Antibody Fv design against an Actinomycetes response regulator

The target is a response regulator transcription factor from Actinomycetes, or possibly one domain of it.

Target (residues written without a prefix): MTVQLSVPRTQRPDDGLHRLTEREREVLALMAAGRSNGAIARLVHLSYGAVEKNVASIFAKLGLAPDASDHRRVLAVVRYLGRGAEA

Starting Fv (heavy chain H:, light chain L:, each numbered sequentially): VH: QVQLQQPGAELVKPGASVKLSCKASGYLEEFNNIHWVKQRPGRGLEWIGRILPIFGFTAYNEKFKSKATLTVDKPSSTAYMALSSLTSADSAVYYCARTLDEETPALAYWGQGTTLTVSS VL: QAVVTQESALTTSPGETVTLTCRSSTGAVTEDQYANWVQEKPDHLFTGLIGGTKNRAPGVPARFSGSLIGDKAALTITGGQTEDEAIYFCALSYNGDLVFGGGTKLTVL

Backbone model:
């Protein structure tokens, strides 16, 4: 694991993670574990389109606007991994 | 060869809580969901929920959301289902089942079930 | 609330081909519903046969196959045997929630 798990941190409301539903948090965690949208769909018994909708909602809630210079999936994963120290 | 071991029976009083166990014979695979299923005589099977061991994320049938709580203990390779506020309607056989593998969401491996009796 | 419907009972004979079906109240069954087939034998002995519509679990005899036929998921037993007498449940996913059918009791005479 590239992120060290340690003493839980306090929640940071401005990071957007607290706005995610339980399903969105699971999807984001699976993205951070390197699973593709197809793999996520099979793991949680969703359609591929439903996973795509969850990913789009995650981006919106994290404030990751569409931008040609950005890899929104990578940025979302990096934010999630910063949270992992709380666990 | 995957085996899921469940206690054969539990006898509890109305209003109590119980924690049912499901022990995998080998390593509890992080990407293989553990599902829980209720069977009452003549009523078929009801899906209660599932838990994905890697992060402990759960999904529940809405009917059971206030009744059941699913957890895993990775060091002991054991999944648990806690049932609260028991009534006679909770008397049933409860199964755990594991998916085949990460790629195939087949409910391939089943425990032998725990018969829960809620009786005064 | 989605309802999954199966034949309540079917009768077949050794060597015959029989097809069990699994219907969704919401419309045609799709691959995205991950149809599962599970066999129950006496004393609550459950064995998973098929998941993801057609994927056979290890050790399940090749005479068991899964498919989509018309609007339904189907379990076909080609050349049925007396030990195939059992109750067969299907399950479908609805947005990640599984719903079981009522089960089909298969009698082999």
């Amino acid at each position: 694991m590239t992120v060290q798990l340690s003493v839980p941190r306090t929640q940071r409301p401005d990071d957007g993670l607290h706005r995610l539903t339980e399903r969105e948090r699971e999807v984001l965690a699976l993205m951070a574990a390197g699973r593709s949208n197809g793999a996520i769909a099979r793991l949680v018994h969703l359609s591929y389109g439903a996973v795509e909708k969850n990913v789009a909602s995650i981006f919106a809630k994290l404030g990751l606007a569409p931008d040609a210079s950005d890899h929104r999936r990578v940025l979302a994963v990096v934010r999630y991994l910063g949270r992992g120290a709380e666990a | 060869q995957v085996q899921l071991q469940q206690p054969g029976a539990e006898l509890v009083k109305p209003g109590a809580s119980v924690k049912l166990s499901c022990k995998a014979s080998g390593y509890l695979e992080e990407f293989n969901n553990i599902h829980w299923v209720k069977q009452r005589p003549g009523r078929g099977l009801e899906w209660i929920g599932r838990i994905l061991p890697i992060f402990g994320f759960t999904a529940y049938n809405e009917k059971f959301k206030s009744k059941a709580t699913l957890t895993v203990d990775k060091p002991s390779s054991t999944a648990y289902m806690a049932l609260s506020s028991l009534t006679s309607a909770d008397s049933a056989v409860y199964y755990c089942a594991r998916t085949l593998d990460e790629e195939t969401p087949a409910l391939a491996y089943w425990g032998q079930g725990t018969t829960l009796t809620v009786s005064s | 609330q989605a309802v999954v419907t199966q034949e309540s009972a079917l009768t077949t004979s050794p060597g015959e081909t029989v097809t069990l079906t699994c219907r969704s109240s919401t419309g045609a069954v799709t691959e995205d519903q991950y149809a599962n087939w599970v066999q129950e034998k006496p004393d609550h002995l459950f064995t998973g046969l098929i998941g993801g519509t057609k994927n056979r679990a290890p050790g399940v005899p090749a005479r068991f196959s899964g498919s989509l036929i018309g609007d339904k998921a189907a379990l076909t037993i080609t050349g049925g045997q007396t030990e195939d007498e059992a109750i067969y449940f299907c399950a479908l996913s609805y947005n990640g929630d599984l719903v079981f059918g009522g089960g089909t009791k298969l009698t082999v005479l």

All structures and effects on binding described here are computed, not measured.

Round 1. L:N95K/L:L98R puts two basic residues into CDR-L3 of the starting design, the first baseline. L:Asn95 hydrogen-bonds to target Arg23 through both backbone and side chain, and L:Leu98 rests against His45. The variant comes out behind in the prediction and is dropped. L:Lys95 keeps only the backbone bond, while L:Arg98 trades packing for a hydrogen bond to His45. Positive charge near Arg23 may be unfavorable, as may losing the leucine's nonpolar contact.

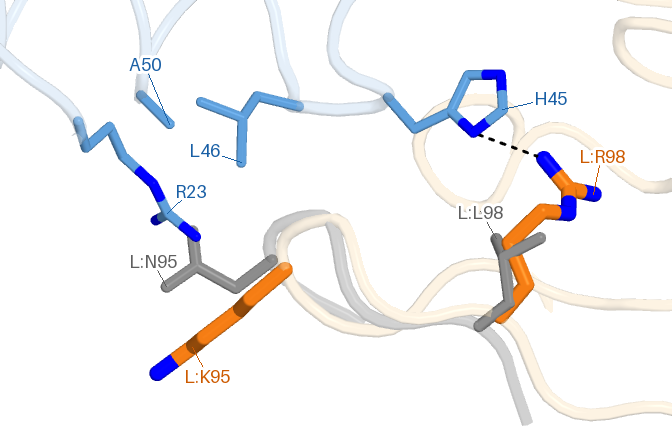
L:N95K/L:L98R with target Arg23, His45, Leu46 and Ala50, showing old side chains in gray, new ones in orange and target residues in blue. Throughout, dashed lines are the polar contacts of just the one model drawn; the text counts only contacts that most of the models share.

Round 2. L:S93A/L:N95D changes the same asparagine beside Arg23, plus a serine that touches His45 and hydrogen-bonds to its backbone. The pair is expected to enhance affinity and becomes the baseline. L:Ala93 still touches His45, and L:Asp95 retains the backbone bond to Arg23. Both side-chain hydrogen bonds disappear, as does the packing of H:Glu102 against Arg35 and H:Pro105 against His45. An acid plausibly suits Arg23, and alanine is easier to bury than serine, but neither mutation is tested alone.

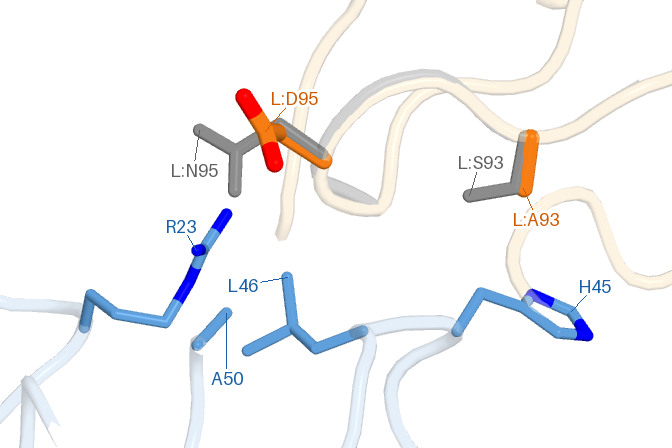
L:S93A/L:N95D with target Arg23, His45, Leu46 and Ala50.

Round 3. H:E30P/H:N32L alters two CDR-H1 residues that have no lasting contact with the target. The predicted effect is positive, and both are carried forward. Neither new residue engages the target. H:Pro105 regains His45, while H:Phe31 and H:Glu102 lose Leu43 and H:Leu52 loses Leu30. These contacts do not explain the gain; a change in the loop's shape or stiffness is one possibility.

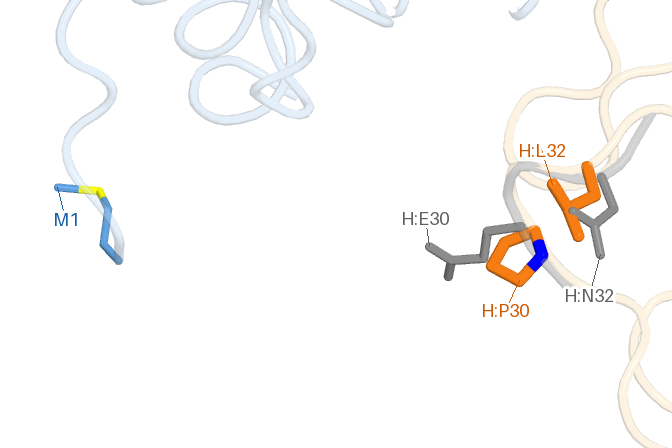
H:E30P/H:N32L with target Met1.

Round 4. H:F55E/L:D95Q replaces a CDR-H2 phenylalanine lying against Ala29 and the aspartate that, in the current baseline, forms a salt bridge with Arg23. Predicted binding is about the same, so the baseline stays. H:Glu55 hydrogen-bonds to Tyr80, L:Gln95 keeps the backbone bond to Arg23, and H:Leu52 and H:Glu102 recover Leu30 and Leu43 respectively. Either the ring and salt bridge matter little, or the new contacts offset their loss.

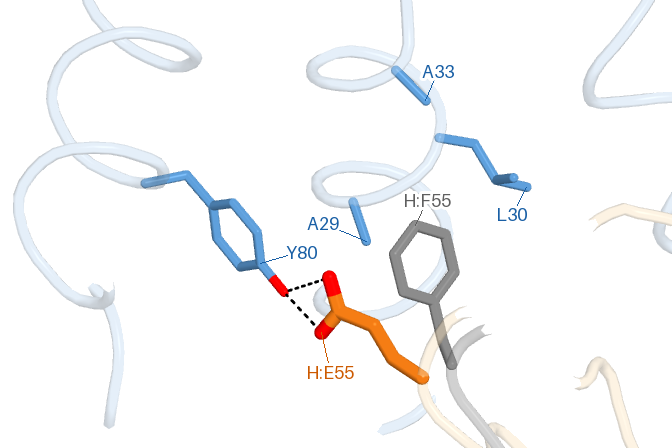
H:F55E with target Ala29, Leu30, Ala33 and Tyr80.

Round 5. H:F55W/L:Y34T enlarges the ring beside Ala29 and shrinks a CDR-L1 tyrosine that lies against Arg42, His45 and Leu46 and hydrogen-bonds to the backbones of Ala41 and Leu46. This is predicted to be very harmful and is discarded. H:Trp55 touches Ala33 as well as Ala29, but L:Thr34 reaches only Leu46. H:Pro105 and L:Gly96 lose contacts with His45, and H:Arg50 comes near the like-charged Arg23. Losing the tyrosine's network is the likelier cause, although the tryptophan may contribute.

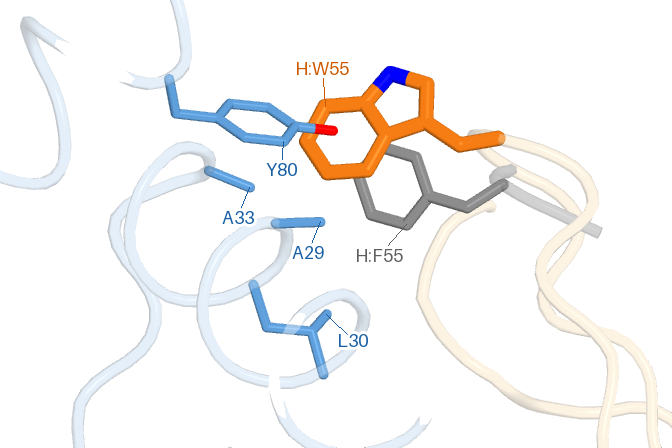
H:F55W with target Ala29, Leu30, Ala33 and Tyr80.

Round 6. H:N33W/L:D32T replaces an asparagine bonded to the Leu43 backbone and an aspartate touching Ser47. The variant comes out far behind in the prediction and is not kept. No reliable arrangement of the complex emerges, so new contacts cannot be read. Tryptophan may be too bulky so close to the target backbone, though the threonine could share the blame.

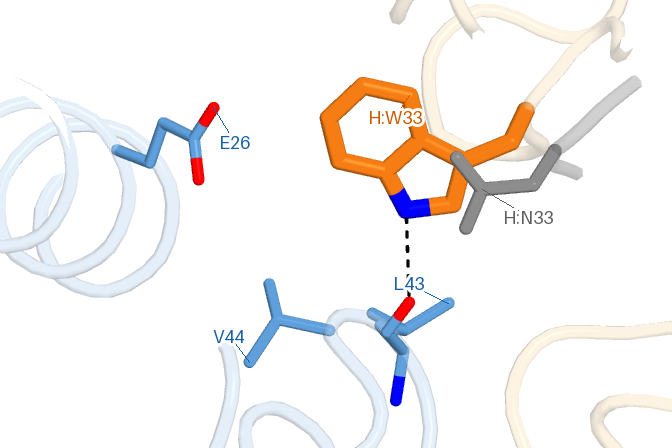
H:N33W with target Glu26, Leu43 and Val44.

Round 7. H:R50L/H:E102I substitutes nonpolar side chains for two that form salt bridges, H:Arg50 with Glu26 and H:Glu102 with Arg35. It is expected to reduce affinity sharply, and the baseline stands. The Fv cannot be placed on the target with confidence. Neither replacement can pair with a charge, which suggests that at least one of these bridges is important.

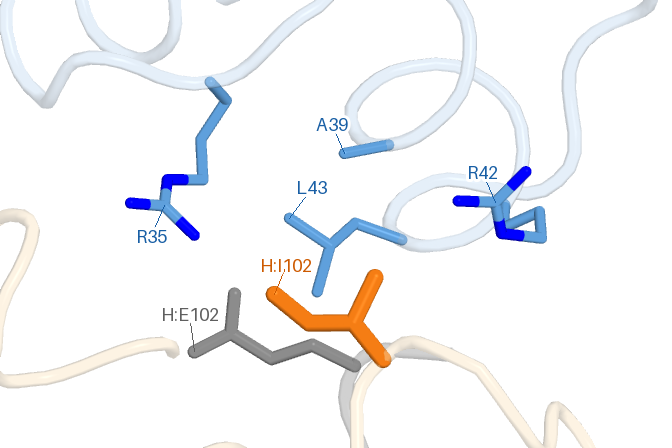
H:E102I with target Arg35, Ala39, Arg42 and Leu43.

Round 8. H:P53I/H:I54L/H:F55G rewrites three consecutive CDR-H2 residues, of which only the phenylalanine steadily touches the target, at Ala29. This design comes out ahead in the prediction and is the new baseline. H:Ile53 and H:Gly55 make no persistent contact, but H:Leu54 settles against Leu30, H:Leu52 meets Glu26 and Leu30, and H:Phe31 regains Leu43. Removing a proline and adding a glycine may let the loop fit the nonpolar surface around Leu30 more closely, though credit belongs to the trio together.

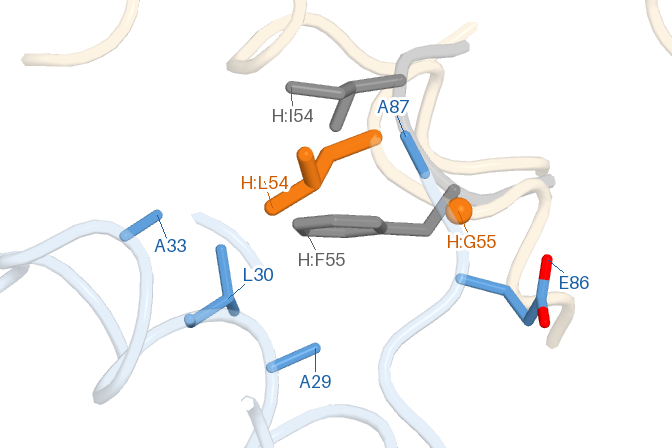
H:I54L/H:F55G with target Ala29, Leu30, Ala33, Glu86 and Ala87.

Round 9. H:E103S/L:Y34H/L:D95N changes the acids paired with Arg42 and Arg23, along with the tyrosine bonded to Ala41 and Leu46. The combination is predicted to be harmless, but offers no gain and is not adopted. Both salt bridges go, and H:Pro105 leaves His45. However, L:Asn95 hydrogen-bonds to Arg23, and H:Glu102 gains a backbone bond to Arg42. L:His34 touches Ala41, Arg42 and His45 and keeps the Leu46 bond, suggesting that another polar ring can do much of the tyrosine's work.

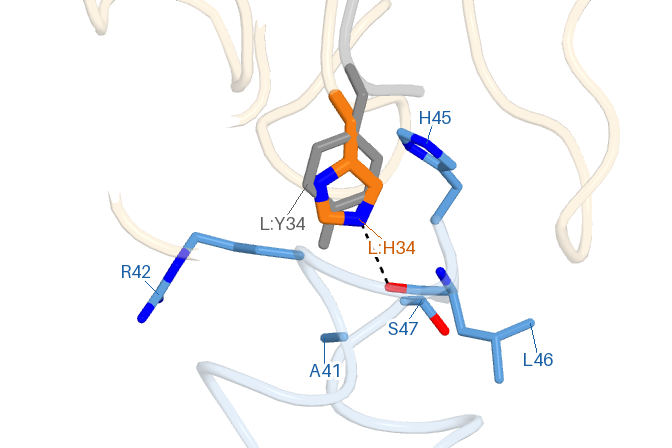
L:Y34H with target Ala41, Arg42, His45, Leu46 and Ser47.

Round 10. H:D101N/L:K54S/L:Y94F involves residues in CDR-H3, CDR-L2 and CDR-L3, none in steady contact with the target. The predicted effect is neutral, leaving the baseline in place. The replacements also stay clear of the target. H:Glu103 loses both bonds to Arg42, while H:Glu102 picks up a backbone bond to it and touches Leu43, perhaps in compensation.

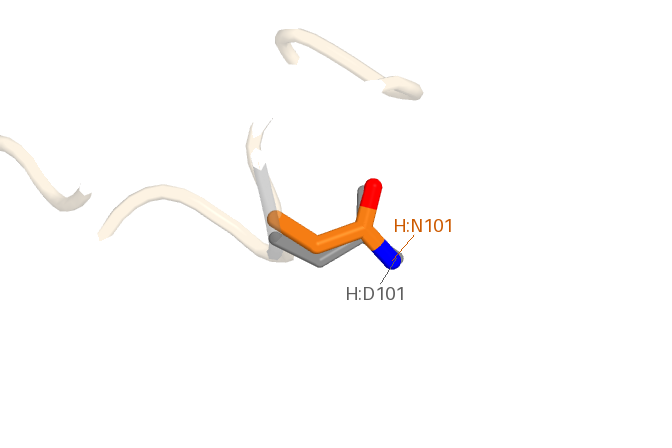
H:D101N, with no target residue near enough to draw.

Round 11. H:F31H/H:F57Y/L:A93K alters three packing residues. H:Phe31 sits among Leu30, Ala33, Arg35 and Leu43, H:Phe57 lies along Arg25, Glu26 and Ala29, and L:Ala93 abuts His45. The predicted effect is strongly negative, and the set is rejected. The model yields no dependable binding geometry. Histidine may be too polar for its largely hydrophobic site, and lysine too long beside His45, but the tyrosine's added hydroxyl cannot be ruled out.

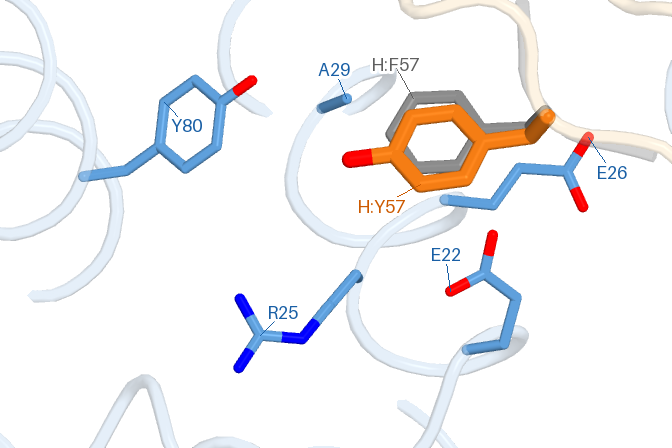
H:F57Y with target Glu22, Arg25, Glu26, Ala29 and Tyr80.

Round 12. H:D101N/L:A57V changes a CDR-H3 aspartate and a CDR-L2 alanine, both without a regular target partner. The variant comes out level in the prediction and is set aside. Neither position gains a contact. Elsewhere, H:Thr58 hydrogen-bonds to Glu22 and H:Glu102 leans on Arg35, while the H:Glu103 salt bridge to Arg42 again disappears at no apparent net cost.

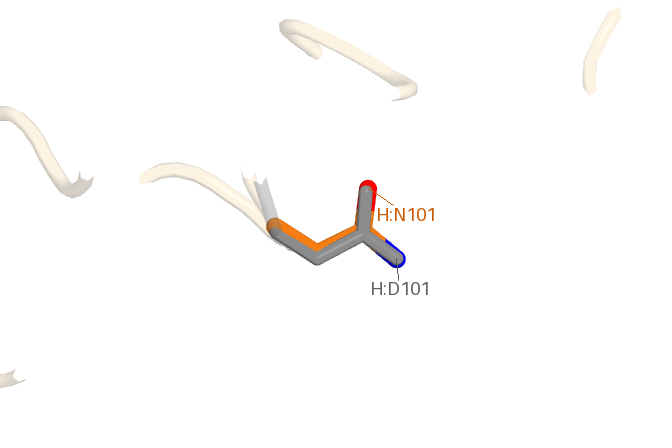
H:D101N, with no target residue in drawing range.

Round 13. H:R50L/H:E102L/L:A93G replaces the arginine that pairs with Glu26 and now touches Val44, the glutamate paired with Arg35, and the alanine against His45. A large reduction in affinity is expected, so none is retained. As in round 7, the binding mode is uncertain. Both variants remove the same two salt bridges, strengthening the case for them without showing which matters more. The glycine may add to the loss.

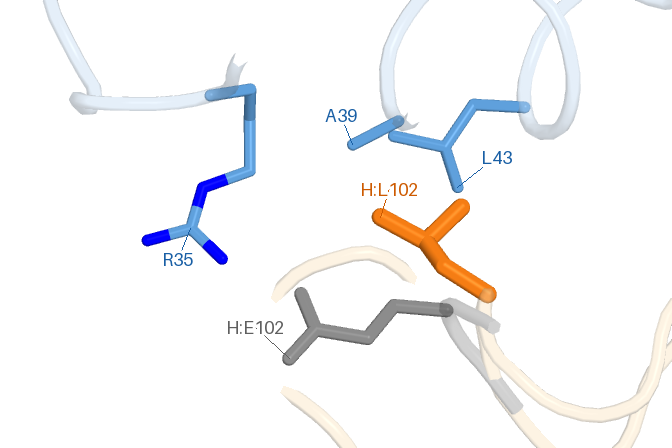
H:E102L, laid onto the earlier design's pose, with target Arg35, Ala39 and Leu43.

Round 14. L:Q33N/L:A57V makes conservative changes at two positions that do not steadily touch the target. Affinity is expected to stay about the same, and the baseline is unchanged. No contacts are gained or lost, consistent with both side chains lying outside the binding surface.

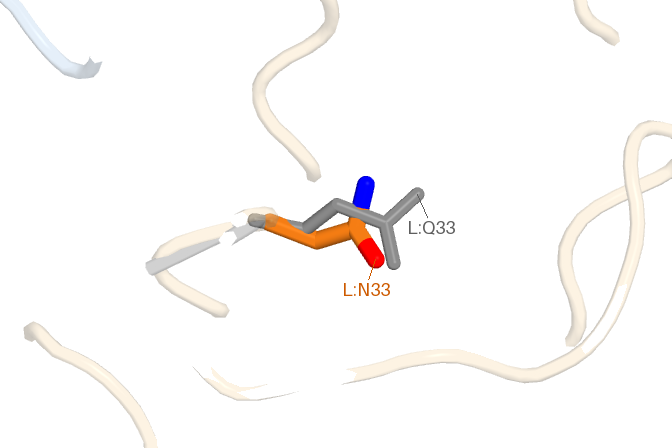
L:Q33N, with no target residue close enough to show.

Round 15. H:E29D/H:L32N/H:E103Y changes two noncontacting CDR-H1 residues and the glutamate bonded to Arg42. The prediction shows no clear difference, and the mutations are left out. None of the new residues holds on to the target. H:Thr58 bonds to Glu22 and H:Glu102 meets Ala39, while H:Pro105 loses its packing with His45. H:Glu103 again looks replaceable, and restoring H:Asn32 is tolerated in this combination.

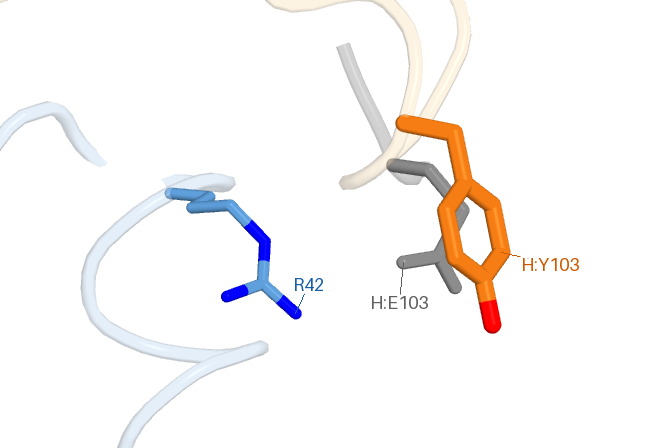
H:E103Y with target Arg42.

Round 16. H:N33V/H:E103D/L:A57V replaces the asparagine bonded to the Leu43 backbone, shortens the acid paired with Arg42, and changes the noncontacting CDR-L2 alanine. The set is predicted to be harmless, though no better, and the baseline remains. H:Val33 only grazes Leu43, and H:Asp103 hardly reaches Arg42. H:Pro105 loses its His45 packing, but H:Glu102 adds contacts with Ala39, Arg42 and Leu43. Taken with round 6, this suggests that size matters more at H:33 than the hydrogen bond.

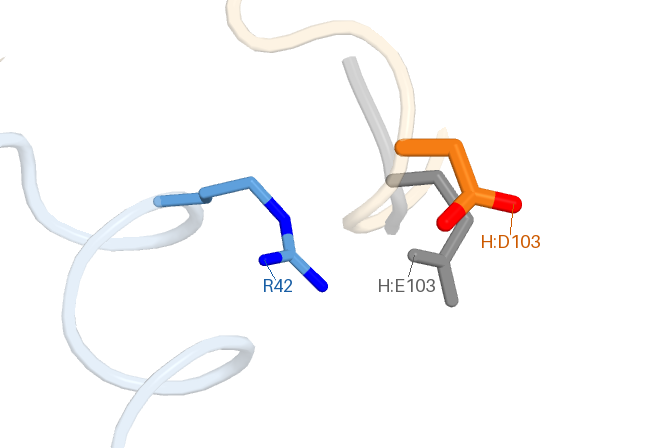
H:E103D with target Arg42.

Round 17. H:G55A/L:Y34Q adds a methyl group to a noncontacting glycine and replaces the tyrosine engaging Ala41, Arg42, His45 and Leu46. The predicted effect is negative, and the pair is dropped. L:Gln34 preserves both hydrogen bonds to the target backbone but lies against His45 alone. H:His35 gains contacts with His45 as H:Pro105 loses them, and H:Leu54 leaves Leu30. Hydrogen bonds may not suffice without a ring at L:34, or the alanine may disturb the fit of CDR-H2.

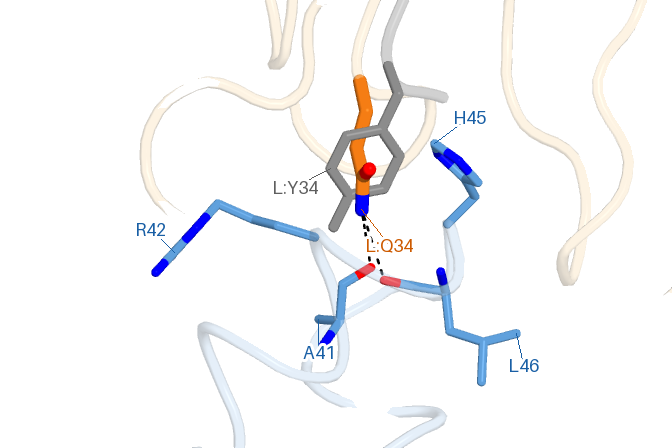
L:Y34Q with target Ala41, Arg42, His45 and Leu46.

The best design is the round 8 baseline, which carries H:E30P/H:N32L/H:P53I/H:I54L/H:F55G and L:S93A/L:N95D. It comes out far ahead of the start in the prediction, with a confidently modelled interface.

Final Fv: VH: QVQLQQPGAELVKPGASVKLSCKASGYLEPFLNIHWVKQRPGRGLEWIGRILILGGFTAYNEKFKSKATLTVDKPSSTAYMALSSLTSADSAVYYCARTLDEETPALAYWGQGTTLTVSS VL: QAVVTQESALTTSPGETVTLTCRSSTGAVTEDQYANWVQEKPDHLFTGLIGGTKNRAPGVPARFSGSLIGDKAALTITGGQTEDEAIYFCALAYDGDLVFGGGTKLTVL

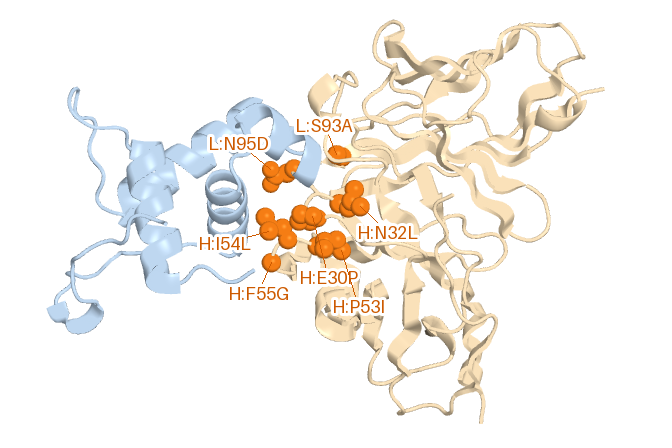
The final complex, with the target in pale blue, the binder in pale orange and side chains that differ from the start as orange spheres.

The predictions favor a binder that covers two patches of this target. At the patch spanning Ala41 to Leu46, they favor a ring that can hydrogen-bond at L:34, with tyrosine retained and histidine tolerated. Target His45 is surrounded by small or nonpolar residues: L:Ala93, L:Gly96, L:Leu98 and H:Pro105. The patch around Ala29, Leu30 and Ala33 suits hydrophobic side chains, supplied by H:Phe31, H:Leu52, H:Leu54 and H:Phe57, with glycine at H:55. Complementary charges flank it, with H:Arg50 facing Glu26 and H:Glu102 facing Arg35.

There is more freedom at H:103, and at L:95, where aspartate, asparagine and glutamine all appear acceptable. Loop residues beside the main contacts are worth varying, since two of the three predicted gains come from such sets. The changes to avoid, each seen only alongside other mutations, are removing the L:34 ring, making both H:50 and H:102 nonpolar, placing a bulky residue at H:33, adding positive charge to CDR-L3 near Arg23 and His45, and possibly making the H:31 and H:57 rings more polar.